A nanobody against a four helix bundle protein

A helical surface that mixes oily side chains with acidic and amide groups poses a chemical problem: a binder must cover the nonpolar parts without stripping water from polar groups and leaving them unpartnered. The target here, a four helix bundle protein from Coriobacteriia, offered such a surface to a nanobody.

Target sequence: MSTVLERYRDLSNFEYFTTATRVRKEITALVTSAAMPKSYRFVLAVPMAETARSLVSNLVTANAFYPNTEHNVTQRRHYMTLAVANCEQLLQDLQCLIDLGIIKVSRCVRIADDVETAAKLIKGARKGVKLIGQR

Starting nanobody: QVQLVESGGGLVQVGGSLRLSCVVSGSFKILSKMGWYRQAPGKRREMVADIRLTGSTNYAGSVKGRFTISRDNAKKTSYLQMNNVKPEDTGVYYCRLTMLSEYWGQGTQVTVSS

Co-folded model of the target and the binder:
């Protein structure tokens, strides 16, 4: 247990993770705000909150695969890919809120910027996943 | 159904200025990032600048301080103001629109003469 933890970096120190957790906070706050009509709760608010939760969950799961085997490298990259897909879905959902006239563009712009930043940082982290030796 | 049309390219003297425009026709997603890329003969296409709806910008180091990207969302247009141009700025300039899908214009030639 302690040896496994020593092999992992503290996830809270990585910008891609802190950005993803900020996205989750922002999305959750938006879809639970008074601006979100009750009629859209199940079709938009709940799915968006779940997607933002999955973004963070996929990164936590990726981190559990220490890249000392080919299997773990593949799994780590896979879950980071799912996290990128969560970001892309959130951008589509934010655009949908704007297209429907539910939420003002001004409420979405910074969130969308943070979502794109998270996707960019996750892609960078994924590219950096390499098979490493165990000593 | 989304089309990007660049304009404003041409011949410009070293140290001069040029303004490129890119108009988006069709279904415009306002959260899309608008950008400019360039490609010189024999080189890779490289990012020049991009801009989000927030006004947040990124520039390639080689153009920072000389080029300015802006966008007019009402006109579905991005602009690249090129100042103090150098011979290494010569190339085909492509406008890019991205969100889930990416869209590219056909490109506009910029030639910097000494």
């Amino acid at each position: 247990m302690s040896t496994v933890l020593e092999r992992y970096r503290d996830l809270s120190n990585f910008e891609y993770f802190t950005t993803a957790t900020r996205v989750r906070k922002e999305i959750t706050a938006l879809v639970t705000s008074a601006a979100m009509p009750k009629s859209y709760r199940f079709v938009l608010a709940v799915p968006m909150a779940e997607t933002a939760r999955s973004l963070v969950s996929n990164l936590v799961t990726a981190n559990a695969f220490y890249p000392n085997t080919e299997h773990n490298v593949t799994q780590r990259r896979h879950y980071m890919t799912l996290a990128v897909a969560n970001c892309e879905q959130l951008l589509q959902d934010l655009q949908c809120l704007i297209d429907l006239g539910i939420i003002k563009v001004s409420r979405c712009v910074r969130i969308a910027d943070d979502v794109e930043t998270a996707a960019k940082l996750i892609k960078g982290a994924r590219k950096g996943v390499k098979l490493i030796g165990q000593r | 159904q989304v089309q990007l049309v660049e304009s404003g390219g041409g011949l410009v003297q070293v140290g001069g200025s040029l303004r490129l425009s890119c108009v988006v026709s069709g279904s415009f997603k306002i959260l899309s990032k608008m950008g400019w890329y360039r490609q010189a003969p024999g080189k890779r296409r490289e990012m020049v600048a991009d801009i989000r709806l927030t006004g947040s910008t990124n520039y390639a180091g080689s153009v920072k301080g000389r080029f300015t990207i802006s966008r007019d969302n009402a006109k579905k247009t991005s602009y690249l103001q090129m100042n103090n141009v150098k011979p290494e700025d010569t190339g085909v300039y492509y406008c890019r629109l991205t969100m889930l899908s990416e869209y590219w214009g056909q490109g506009t030639q910029v030639t910097v003469s000494s």

All structures and outcomes here were computed, so statements about binding are predictions rather than measurements. Residues are numbered sequentially along each chain, not by an antibody scheme.

In the starting model, the nanobody's CDR1 loop laid I30 and L31 on a nonpolar patch formed by target L94, I98 and A112, while its K29 paired with target D99. In CDR2, R52 formed salt bridges with target D113 and E116, and L53 and T54 rested on target V109. CDR3 placed M99 and L100 along target E88, L91, Q92 and Q95. Each design was made from the current lead, initially this nanobody, and compared with it.

The mutation R52->Y gave a predicted loss. Tyrosine lacks the positive charge that had paired with target D113 and E116, a plausible cause, but the model could not place this variant reliably.

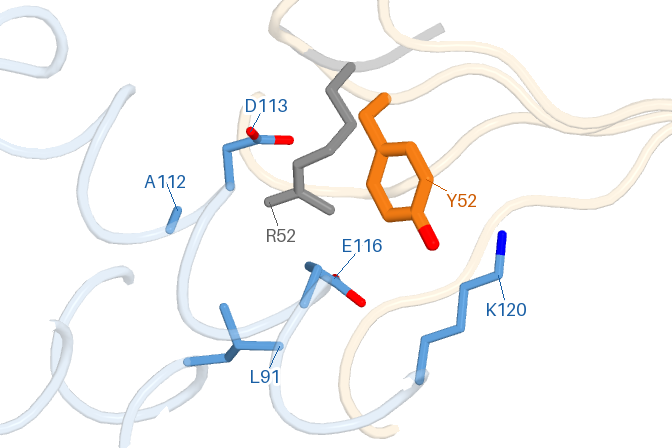
R52->Y near target D113 and E116, with the old side chain gray, the new one orange and target residues blue. These views use one predicted model apiece and draw its polar contacts as dashes; a bond that most other predictions lack is treated as absent in the text.

M99->W scored below the current lead. Methionine had fitted against target L91, Q92 and Q95, and the rigid indole may have been too bulky there. With the pose uncertain, that remained a guess.

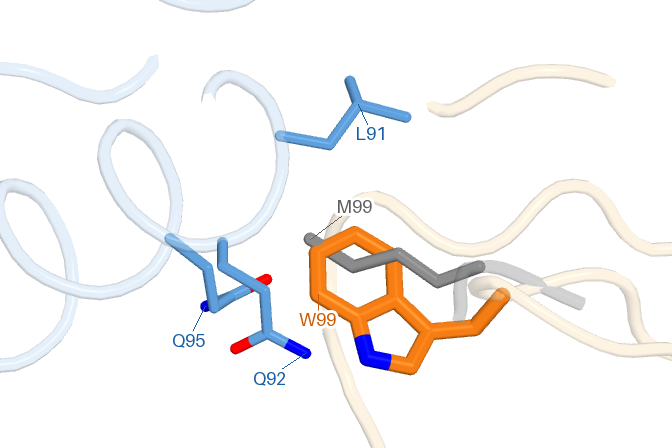
M99->W beside target L91, Q92 and Q95.

R52->H + L100->I was predicted to be harmful. It replaced the salt-bridging arginine with a shorter, mostly neutral ring and altered the branching of the residue lying on target E88 and Q92. No dependable pose emerged, and neither mutation could be singled out.

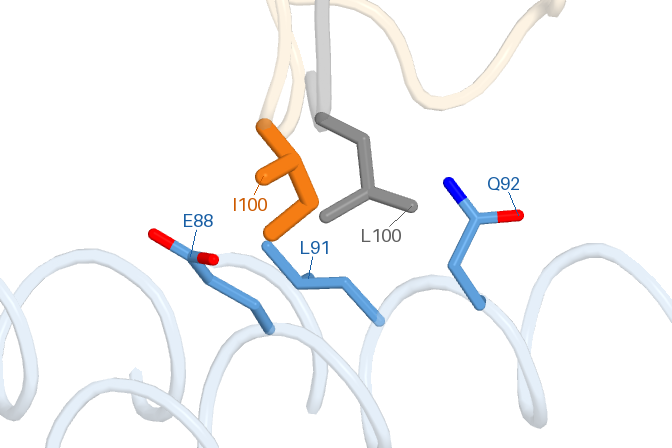
L100->I near target E88, L91 and Q92, with the variant laid onto the earlier design's pose.

L53->A + M99->F produced a predicted gain and became the current lead. Alanine only grazed target V105 and V109, where leucine had packed, but the nanobody's L31 now reached V109. Phenylalanine lay against target L91 and Q95. Its flat ring may have suited that surface, though the two mutations were not tested separately.

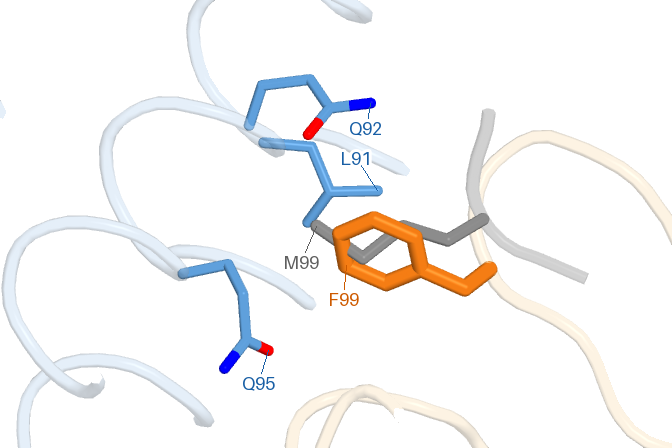
M99->F with target L91, Q92 and Q95.

F99->L scored below this lead. Where the ring had packed on target L91 and Q95, leucine merely brushed them and E116. Being hydrophobic was apparently not enough without the ring's reach and breadth.

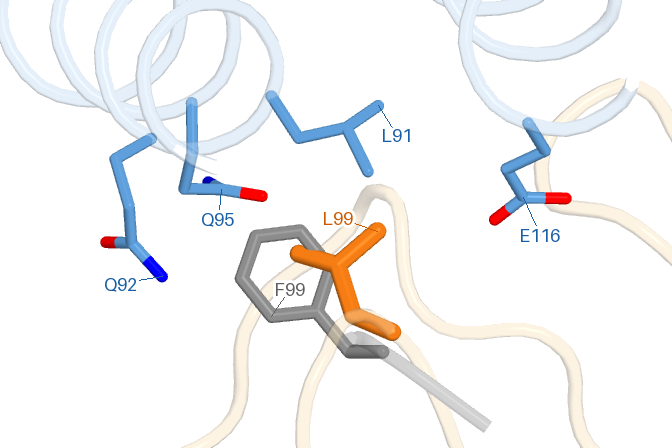
F99->L among target L91, Q92, Q95 and E116.

T54->S was predicted to be helpful and was carried forward. Serine kept the contact with target V109 and added a hydrogen bond to D113. The nanobody's R52 gained hydrogen bonds to target T117 and the D113 backbone, while its L100 lost a contact with target L91. Removing threonine's methyl group perhaps let the loop settle closer to these polar partners.

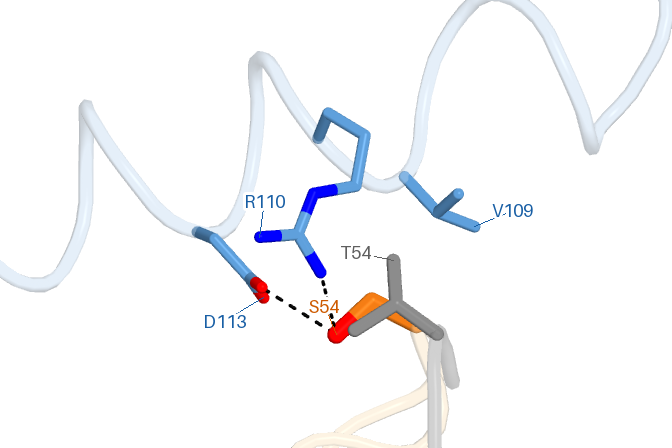
T54->S near target V109, R110 and D113, with the old binder laid onto the new pose.

L100->N scored above the current lead and replaced it. Leucine had simply rested on target E88 and Q92, whereas asparagine packed on E88 and hydrogen-bonded to its backbone. An amide seemed a better match for this polar edge of the site.

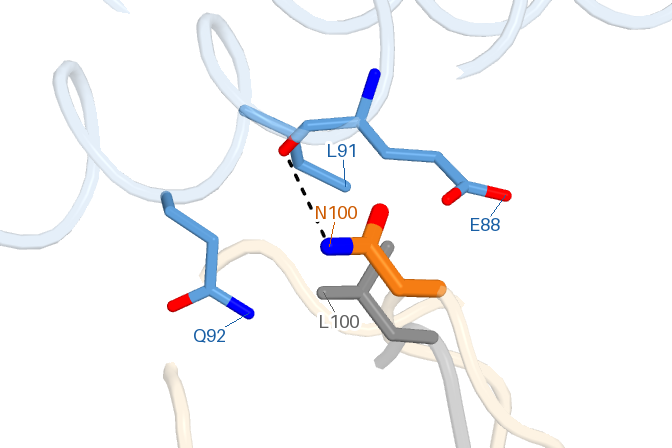
L100->N beside target E88, L91 and Q92.

R52->H + T98->K brought a predicted loss. Histidine hydrogen-bonded to target D113 and E116, but arginine's salt bridge to E116 and its bonds to T117 and the D113 backbone were gone. The new lysine, replacing a threonine with no steady contact, sat near the like charge of target K123. Either effect could have outweighed the new hydrogen bond from nanobody N100 to target Q92.

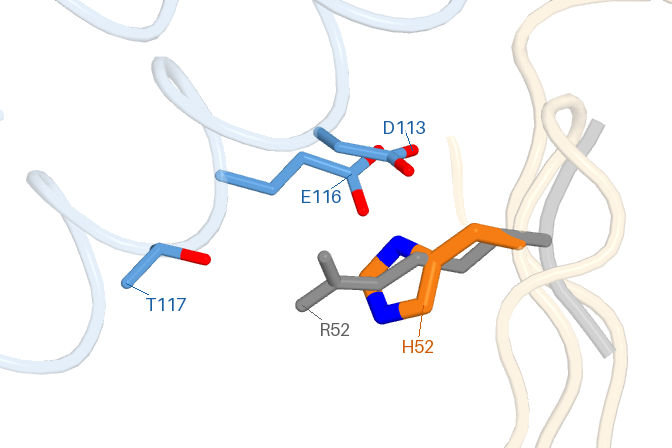
R52->H with target D113, E116 and T117.

For F99->N + N100->L, the predicted loss was large. Phenylalanine's packing on target L91, Q92 and Q95 gave way to glancing contacts with E88 and Q92, and leucine packed on Q92 without the bond to the E88 backbone. CDR1 also lost contacts with target L91 and V105. The exchange appeared to put both the polar and the nonpolar side chain in less suitable surroundings.

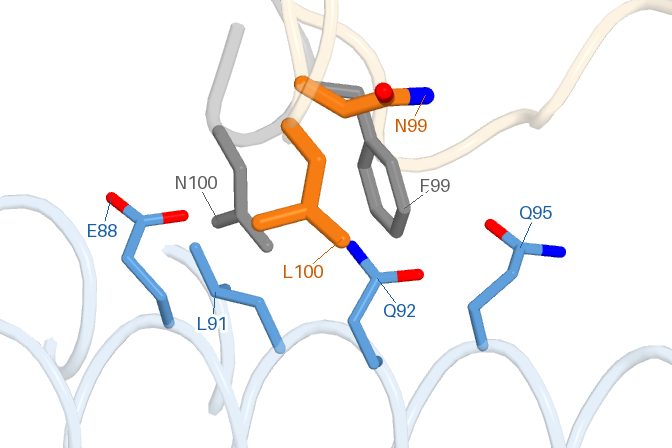
F99->N + N100->L along target E88, L91, Q92 and Q95.

K33->I + T98->K gave a predicted gain and became the current lead. Lysine at nanobody position 33 had hardly reached target E116, whereas isoleucine packed against it. The new K98 formed a salt bridge with E116, as R52 gave up its own. K98 had sat near a like charge in its earlier pairing, so its value probably depended on its neighbours, and the gain could be credited only to the pair.

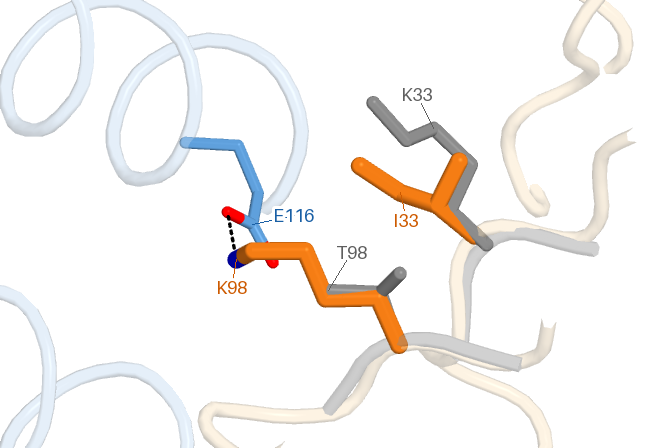
K33->I + T98->K around target E116.

I33->Y + S54->D scored far below the current lead. Tyrosine did not keep isoleucine's packing on target E116. Aspartate stayed on target V109 but lost the hydrogen bond to D113, as might be expected between two acids. The nanobody also lost the K29 salt bridge to target D99 and the R52 bond to the D113 backbone, suggesting a wider disturbance.

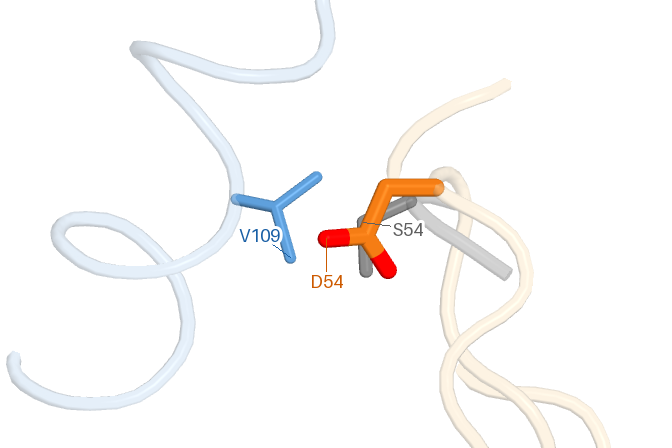
S54->D beside target V109, with the old binder laid onto the new pose.

L31->F + N100->S was predicted to be very harmful. Phenylalanine kept most of leucine's contacts but dropped target L91 and reached C108, while nanobody I30 came off target I98. Serine hydrogen-bonded to target Q92 instead of the E88 backbone. The larger ring may have crowded CDR1, but these contacts did not clearly explain so large a loss.

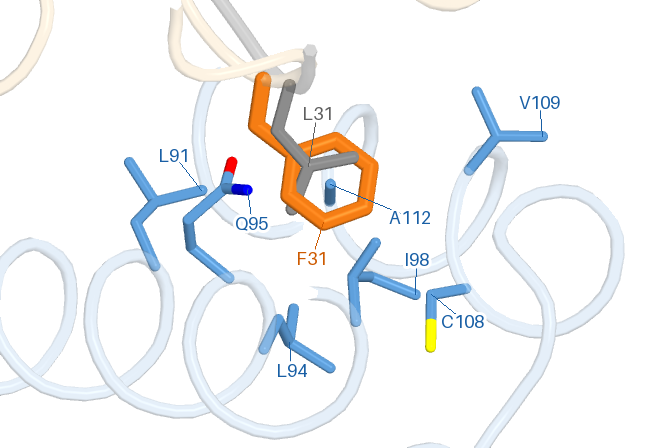
L31->F among target L91, L94, Q95, I98, C108, V109 and A112.

I30->V was predicted to be harmless, scoring about level with the current lead, which kept its isoleucine. Both residues packed on target I98 and V105 and made a backbone hydrogen bond to Q95, so the extra carbon seemed to matter little.

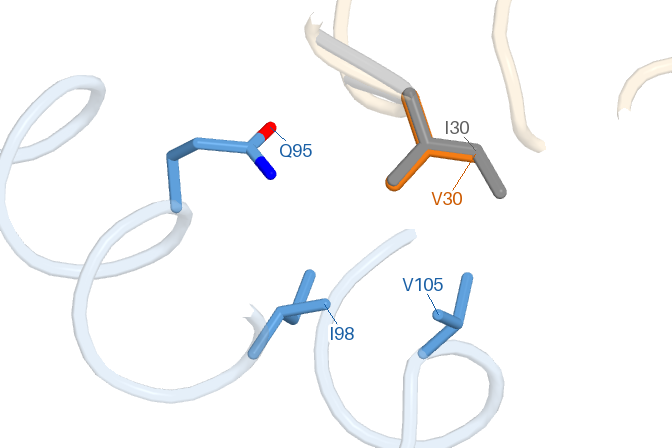
I30->V with target Q95, I98 and V105.

L31->K led to a large predicted loss. Leucine had nestled among target L91, L94, Q95, I98, V109 and A112. With lysine the nanobody adopted a different pose, the new side chain touching L91 and forming a salt bridge with E88. Burying a charge in the original nonpolar patch was probably too costly.

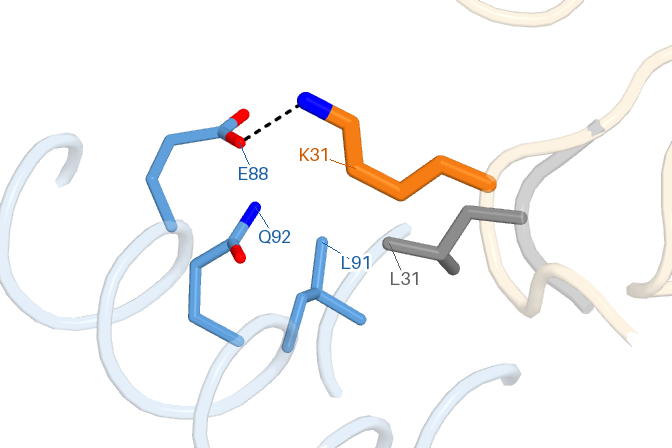
L31->K with target E88, L91 and Q92, the old binder laid onto the new pose.

F99->I scored far below the current lead. Of the ring's partners, target L91, Q92 and Q95, isoleucine kept only Q95. Nanobody L31 also lost target L91, K98 its salt bridge to E116, and N100 its packing on E88. The ring may therefore have helped to position its neighbours.

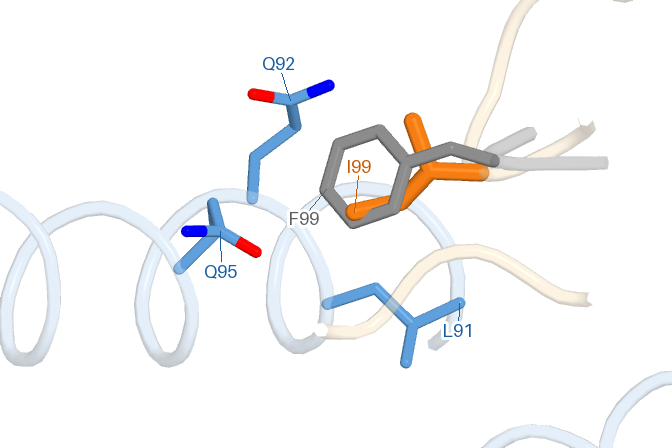
F99->I beside target L91, Q92 and Q95.

The best design overall carried K33->I + L53->A + T54->S + T98->K + M99->F + L100->N. It scored far above the starting nanobody, and its interface was modelled with confidence.

Final nanobody: QVQLVESGGGLVQVGGSLRLSCVVSGSFKILSIMGWYRQAPGKRREMVADIRASGSTNYAGSVKGRFTISRDNAKKTSYLQMNNVKPEDTGVYYCRLKFNSEYWGQGTQVTVSS

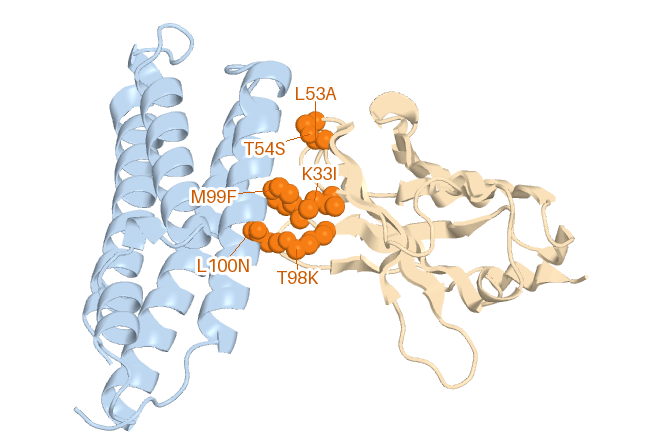
The final complex, with the target pale blue, the nanobody pale orange and side chains differing from the start as orange spheres.

The predictions favored a nonpolar core with well-placed polar groups around it. At the core, they favored leucine at nanobody position 31 in the target's hydrophobic patch, isoleucine or valine at 30, and phenylalanine at 99 across target L91, Q92 and Q95. Around it, they favored R52 and a small hydroxyl at 54 facing target D113, I33 together with K98 at target E116, and asparagine at 100 by target E88. Nanobody K29 paired with target D99 but was never varied. The predictions argued against a charge at nanobody position 31, tryptophan or smaller aliphatic residues at 99, and replacing R52 with a ring. Phenylalanine at 31, tyrosine at 33 and an acid at 54 also looked unfavorable, although each was tested only alongside another mutation.